The target is an arylmalonate decarboxylase from Alphaproteobacteria, possibly a single domain of the enzyme. Its site spans several helices and neighboring loops, and the binder is a 69-residue miniprotein that meets it with strands, a loop and a helix.

Target sequence: MAYTTWRGVVGLVKPTRRPGSLEELIRMLPDGVGLIPSLLNVRAGTLKEFRAAIPVYEEKVREFAADGVDMIICSGTPPFMLLGPKGEAKLVRGWERKYKTTIFSQGMTHVNALKALGIRKFVAASYSALQNRIVIKYMRAAGFQIAAMRPIDVPFDRVGQLTPEEVYAHIKKMFLASRGADGIYIQGGGWRVTPIIELLERDLGVPVVISTTADCWEIQKTLKIRAPLEGYGRLLAELPK

Starting binder: MEVLEERIIKVGSLEWEVTIYRDRLGDKIEYYYSIVPKEGNEELSDDEFEKDYIEAKKQLKKIQERHEQ

Modelled complex:
């Protein structure tokens, strides 16, 4: 299949059918970047669903590689983060060799973005205690310190009901009660957090990484694009190397 | 967002900090909650943790229902 987009084509494997994160990423992408989504059907966010998702991700990766996309992002953190950073890297590098295509999972894009901003110790948020535990274990194994990470626990299929203002307040409370954080990490594409990135950075004085800005930064880096974007924090405004 | 209740519950080998919030957005009242495992949860397998977390959510739902009456 030939693609007409002139800066590159990204295959995105998205774990859920929920709207929001796809639209956010599309708005952030530079002109000329094509995005082809493939949507899975994770609904309840159980360990069983996350484990069962990996073979389905591989099927979509194979299909995107056969289509000749320039790179693939496997969105969704819990299925890959359950493997730990080393297990995730082994799996993804194996797929890259097998399918001859550049591939990132979101654990990789999030770690890469945090490192690019020089973040070593962060305050973080995710949807639930289960998600938090998965992220905490993964990020500690990746070499980060976590100053605080407390969930706002809502059912997995309802995370979009939290407003940006509620997430801001939750993060600010954790940040002010902790010591030594040099960054903020907001995991998950299911909630609307783009409006608060610059508010958090300005008010708390540290850079902020969210799932979609990390993916956009990785896309720009991989496709050799430098299109600084204001409004979404230092990562996309500065495009650190 | 207003904190209505904070308590510690025991489920499995862990203590869990539970919080119930109330938010008044215009004419709507919405309830949220958080469940945070205290120390020691990293010693559990993922399956053990998920089992205890599901039970903790059941207990929290009973507490939440008393506030929503």
């Amino acid at each position: 299949m030939a693609y007409t987009t002139w800066r590159g084509v990204v295959g995105l494997v998205k774990p859920t059918r929920r709207p929001g994160s796809l639209e956010e990423l599309i708005r952030m992408l530079p002109d000329g970047v094509g995005l082809i989504p493939s949507l899975l059907n994770v609904r309840a966010g159980t360990l069983k669903e996350f484990r069962a998702a990996i073979p389905v991700y591989e099927e979509k990766v194979r299909e995107f590689a056969a289509d000749g996309v320039d790179m693939i992002i496997c969105s969704g953190t819990p299925p890959f983060m359950l493997l730990g950073p080393k297990g995730e890297a082994k799996l993804v590098r194996g797929w890259e060799r097998k399918y001859k295509t550049t591939i990132f999972s979101q654990g990789m894009t999030h770690v890469n973005a945090l490192k690019a901003l020089g973040i070593r110790k962060f305050v973080a948020a995710s949807y639930s205690a289960l998600q938090n535990r998965i992220v905490i274990k993964y990020m500690r194994a990746a070499g980060f310190q976590i100053a605080a990470m407390r969930p706002i626990d809502v059912p997995f299929d309802r995370v979009g009901q939290l407003t940006p203002e509620e997430v801001y307040a939750h993060i600010k409370k954790m940040f002010l009660a902790s010591r030594g954080a040099d960054g903020i990490y907001i995991q998950g594409g299911g909630w609307r957090v783009t409006p608060i990135i610059e508010l958090l950075e300005r008010d708390l004085g540290v850079p902020v990484v969210i799932s979609t800005t990390a993916d956009c930064w990785e896309i720009q880096k991989t496709l050799k694009i430098r299109a600084p974007l204001e409004g979404y924090g230092r990562l996309l405004a500065e495009l650190p190397k | 967002m207003e904190v209505l209740e904070e308590r510690i519950i025991k489920v499995g080998s862990l203590e869990w900090e539970v919080t119930i919030y109330r938010d008044r957005l215009g004419d709507k009242i919405e309830y949220y909650y958080s469940i945070v495992p205290k120390e020691g949860n990293e010693e559990l397998s993922d399956d053990e943790f998920e089992k205890d977390y599901i039970e903790a959510k059941k207990q929290l739902k009973k507490i939440q229902e008393r506030h929503e009456q």

All structures and outcomes here are computed rather than measured, with each effect judged by comparing predicted interfaces. Each candidate is made from the incumbent, the best design so far, and all substitutions are in the binder.

Q: Helix residue E50 lies against target L47 and L130 and hydrogen-bonds to the L47 backbone. What does E50H do?

A: Predicted binding is reduced, and the starting design stays. The candidate cannot be placed reliably, but histidine plausibly fails to reproduce glutamate's hydrogen bond.

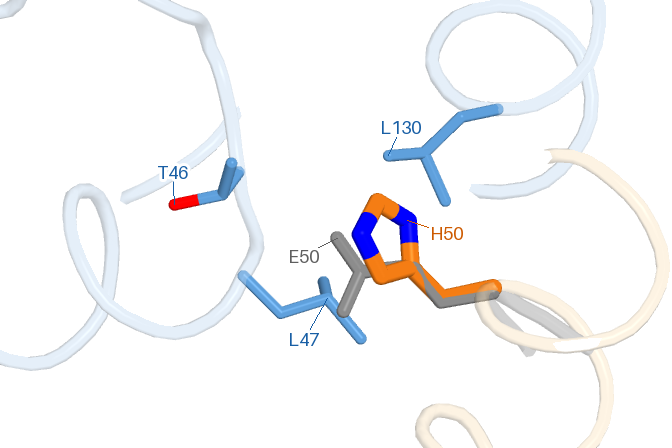
E50H overlaid on the earlier pose near target T46, L47 and L130, with the old side chain gray, the new one orange and target residues blue. In every panel, a dashed line is a polar contact in that particular model; the description keeps to bonds found in a majority of the models.

Q: In the same helix, D46 forms salt bridges with target R133 and K137. How does D46K fare?

A: It is expected to be a far weaker binder and is set aside. No dependable pose emerges, probably because lysine puts a positive charge beside two others.

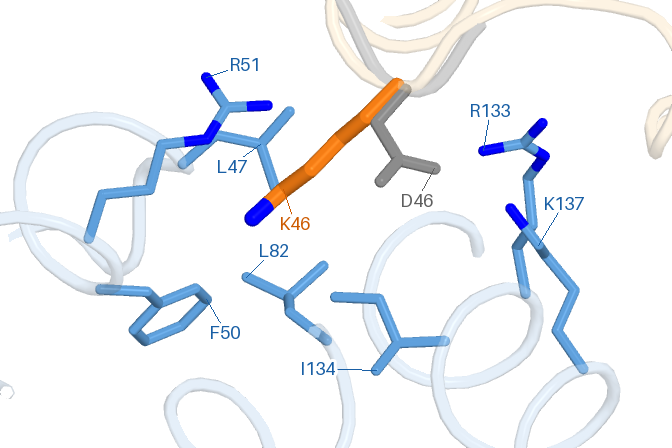
D46K overlaid on the earlier pose, near target R133 and K137.

Q: I35, on the third strand, only grazes target A129, P151 and D153. What follows from I35V?

A: The substitution is expected to enhance affinity and is kept. The V35 backbone hydrogen-bonds to target D153, binder E30 and Y32 reach target R158, and the binder S45 backbone bonds to target R133. Contacts with target L162 and E166 lapse. The smaller side chain may let the strand settle differently.

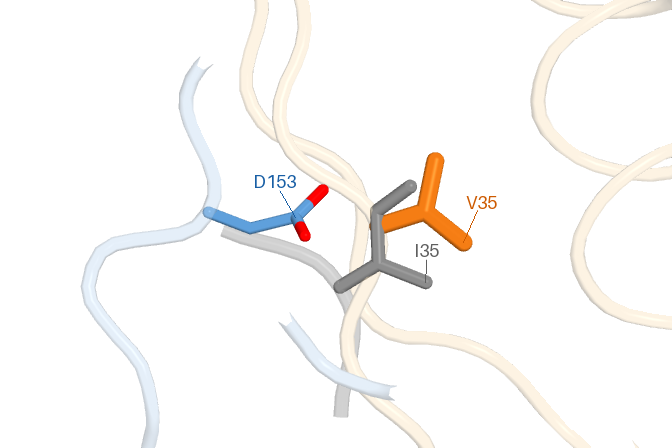
I35V beside target D153.

Q: Helix residue D47 pairs with target R51. What happens with D47R?

A: Predicted binding is greatly reduced, so D47 stays. The binder's placement becomes uncertain, and the likely cause is a salt bridge exchanged for repulsion between arginines.

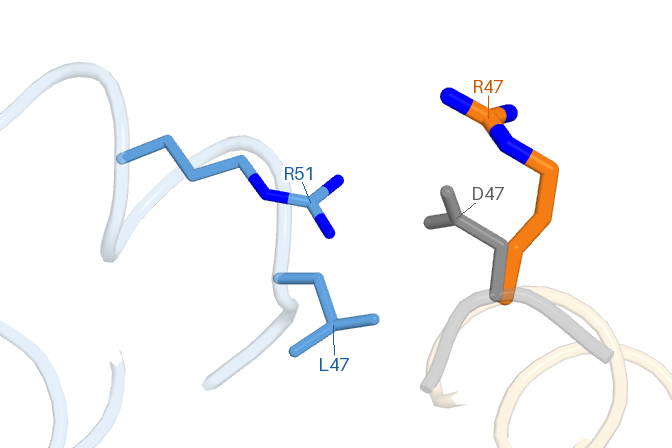
D47R overlaid on the earlier pose, near target L47 and R51.

Q: In the binder's loop, G40 has no lasting target contact, while N41 hydrogen-bonds to target R133 through backbone and side chain. What about G40E with N41D?

A: This candidate is expected to be a stronger binder and becomes the incumbent. E40 rests on target I136, and D41 retains only the backbone bond. Binder D46 gains contact with target L47, while S45 loses its bond and Y53 leaves target L130. Added negative charge may suit this basic region, though neither substitution can be credited alone.

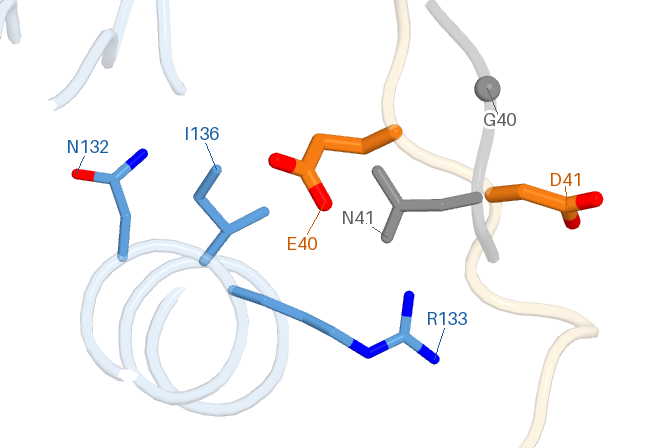
G40E and N41D near target N132, R133 and I136.

Q: Third-strand V36 touches target P151, and loop residue E42 forms a salt bridge with target R140. How do V36I and E42K perform together?

A: They are expected to reduce affinity sharply and are dropped. The binder shifts, placing I36 against target L47 and L82, while K42 merely brushes target R133. Charge reversal is a plausible cause, but the larger strand residue could contribute.

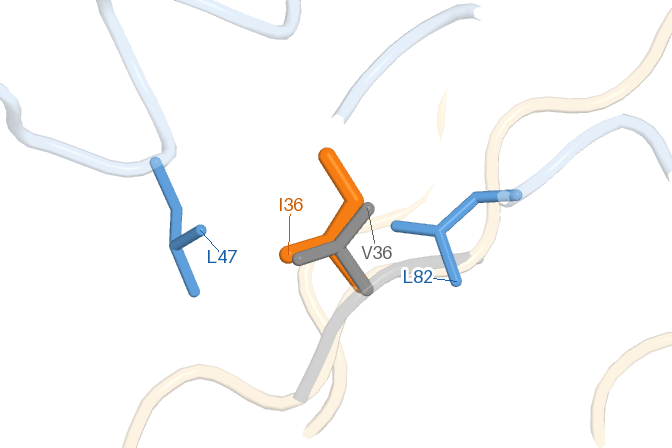
V36I near target L47 and L82, with the earlier binder overlaid on the candidate's pose.

Q: E17, on the second strand, makes a salt bridge with target R150. What is the effect of E17Y?

A: Predicted binding is reduced, and the incumbent stands. Tyrosine finds no steady partner, and binder P37 loses its backbone hydrogen bond to target R150. The charge pair may help hold that arginine in position.

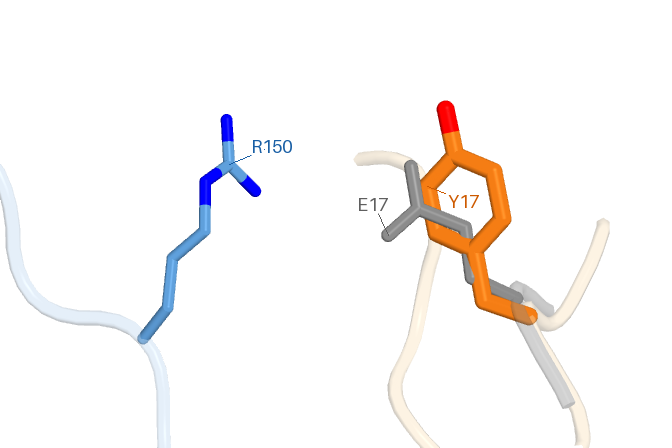
E17Y near target R150.

Q: Loop residue S45 has only a glancing contact with target R133. What comes of S45W?

A: A much weaker binder is expected, so serine remains. There is no trustworthy pose to inspect, but tryptophan may be too bulky where the loop enters the helix.

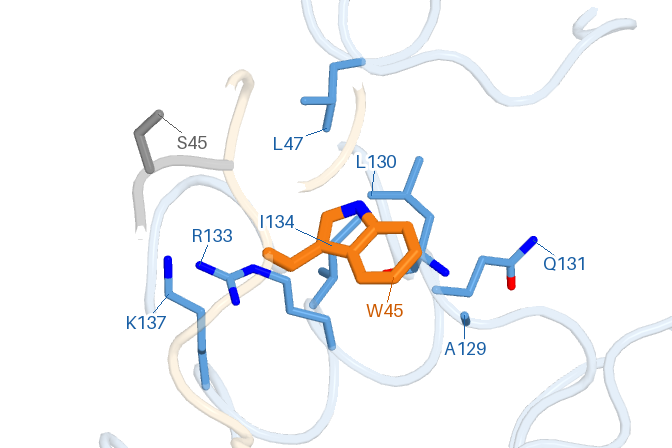
S45W overlaid on the earlier pose, near target L130, R133 and K137.

Q: Second-strand D23 scarcely reaches target R158. How does D23K compare?

A: Predicted binding is improved, and K23 is carried forward. It forms a salt bridge with target E166 and hydrogen-bonds to the target Q161 backbone, while binder Y53 regains target L130. A positive charge probably works here because the local partner is acidic.

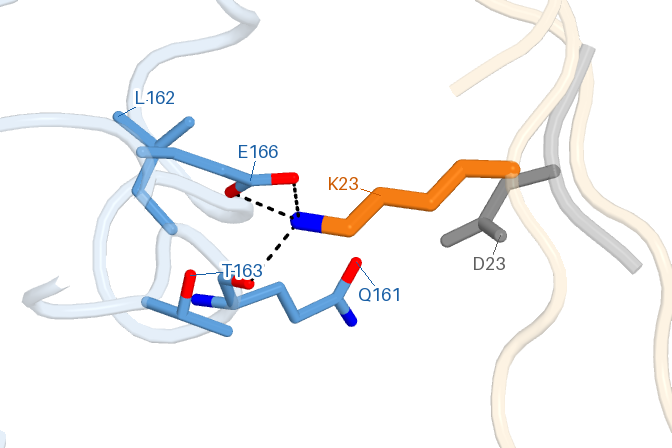
D23K near target Q161 and E166, with the earlier binder overlaid on the candidate's pose.

Q: In the loop, E40 rests on target I136 and the L44 backbone bonds to target R133. What do E40V and L44E do together?

A: The pair is expected to reduce affinity and is not kept. E44 preserves the backbone bond and adds a salt bridge to R133, but V40 hardly reaches I136. The new bridge apparently cannot offset what is lost at one or both positions.

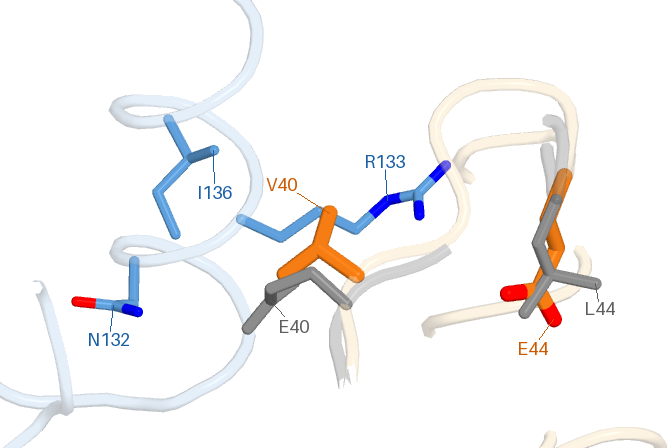
E40V and L44E near target N132, R133 and I136.

Q: Binder E17 still pairs with target R150. What happens with E17G?

A: This candidate is expected to be a weaker binder, so E17 stays. The salt bridge disappears, and binder E40 and D46 lose contact with target I136 and L47, respectively. Since both a large and a tiny replacement fall short, the missing charge is the likely common cause.

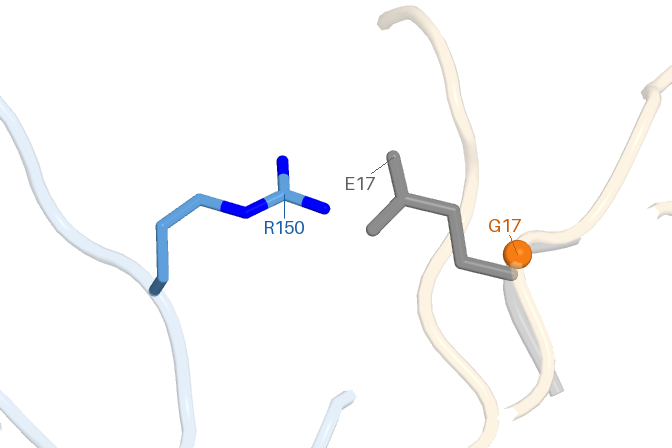
E17G near target R150.

Q: R22, on the second strand, makes no consistent contact with the target. What does R22K do?

A: Predicted binding is essentially unchanged, and the incumbent is retained. Lysine does not engage the target either, and it keeps the same charge, which probably explains the result.

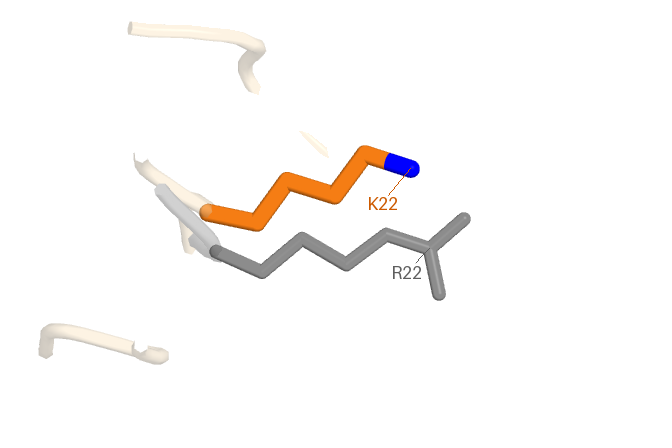
R22K, with no target residue close enough to draw.

Q: Helix residue E50 still touches target L47 and L130 and bonds to the L47 backbone. How does E50I fare?

A: Predicted binding is greatly reduced, and glutamate stays. Isoleucine touches both leucines but cannot make the hydrogen bond. Binder F49 and Y53 also lose target L130, although some packing appears elsewhere. Together with E50H, this suggests that hydrophobic contact cannot replace a well-placed hydrogen-bond acceptor.

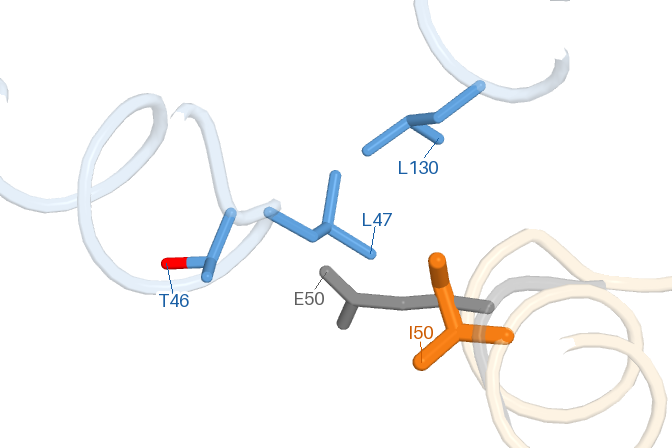
E50I beside target T46, L47 and L130.

Q: In the helix, D46 touches target L47 and bridges to R133 and K137, while F49 lies against target A129, L130 and R133. What results from D46E with F49I?

A: The substitutions are expected to reduce affinity, and neither is adopted. E46 adds contacts with target L82 and L130 but loses the R133 bridge, while I49 and binder Y53 no longer reach L130. The acid's length, the aromatic ring or both may matter.

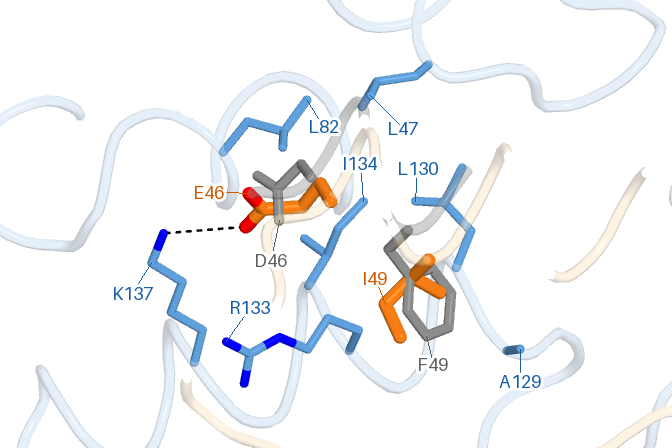
D46E and F49I among target L47, L82, A129, L130, R133 and K137.

Q: Third-strand Y32 sits against target P155 and R158 and hydrogen-bonds to Q161. What about Y32W?

A: It is expected to enhance affinity, and the candidate becomes the incumbent. W32 gives up the hydrogen bond but spreads across target V154, R158, Q161 and L162. Binder M1 now engages target L162 and E166, and binder S34 meets target D153. The broader ring likely covers this partly hydrophobic surface more fully.

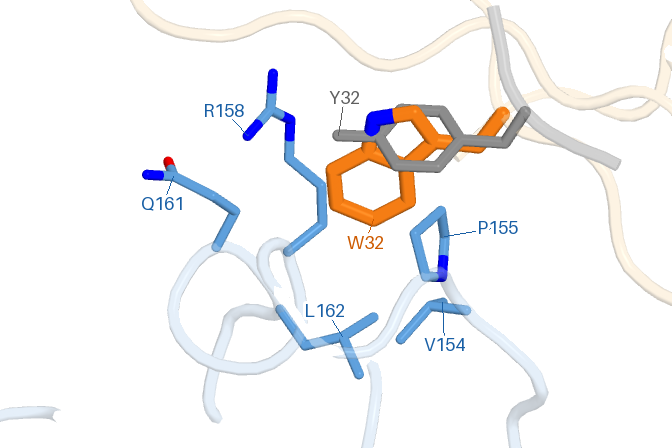
Y32W among target V154, P155, R158, Q161 and L162.

The best design overall carries D23K, Y32W, I35V, G40E and N41D. Its interface is confidently modelled, and it is expected to be a far stronger binder than the start.

Final binder: MEVLEERIIKVGSLEWEVTIYRKRLGDKIEYWYSVVPKEEDEELSDDEFEKDYIEAKKQLKKIQERHEQ

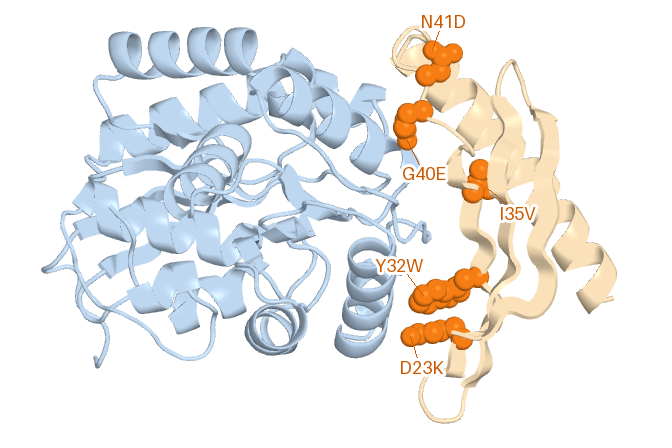
The final complex, with the target pale blue, the binder pale orange and side chains that differ from the start as orange spheres.

The predictions favor charges matched locally to this target. That means acids at binder positions 17, 42, 46 and 47, facing target R150, R140, the R133/K137 pair and R51, respectively, and lysine at 23 facing target E166. In the binder's helix, they favor glutamate at 50 for its bond to the target L47 backbone, with F49 and Y53 retained over target A129 and L130. On the third strand they favor a broad tryptophan at 32 and a compact valine at 35, and in the loop E40 and D41 as a pair. They argue against positive charges opposite the target's basic residues, removing the acid at 17 or 50, and a bulky ring at 45.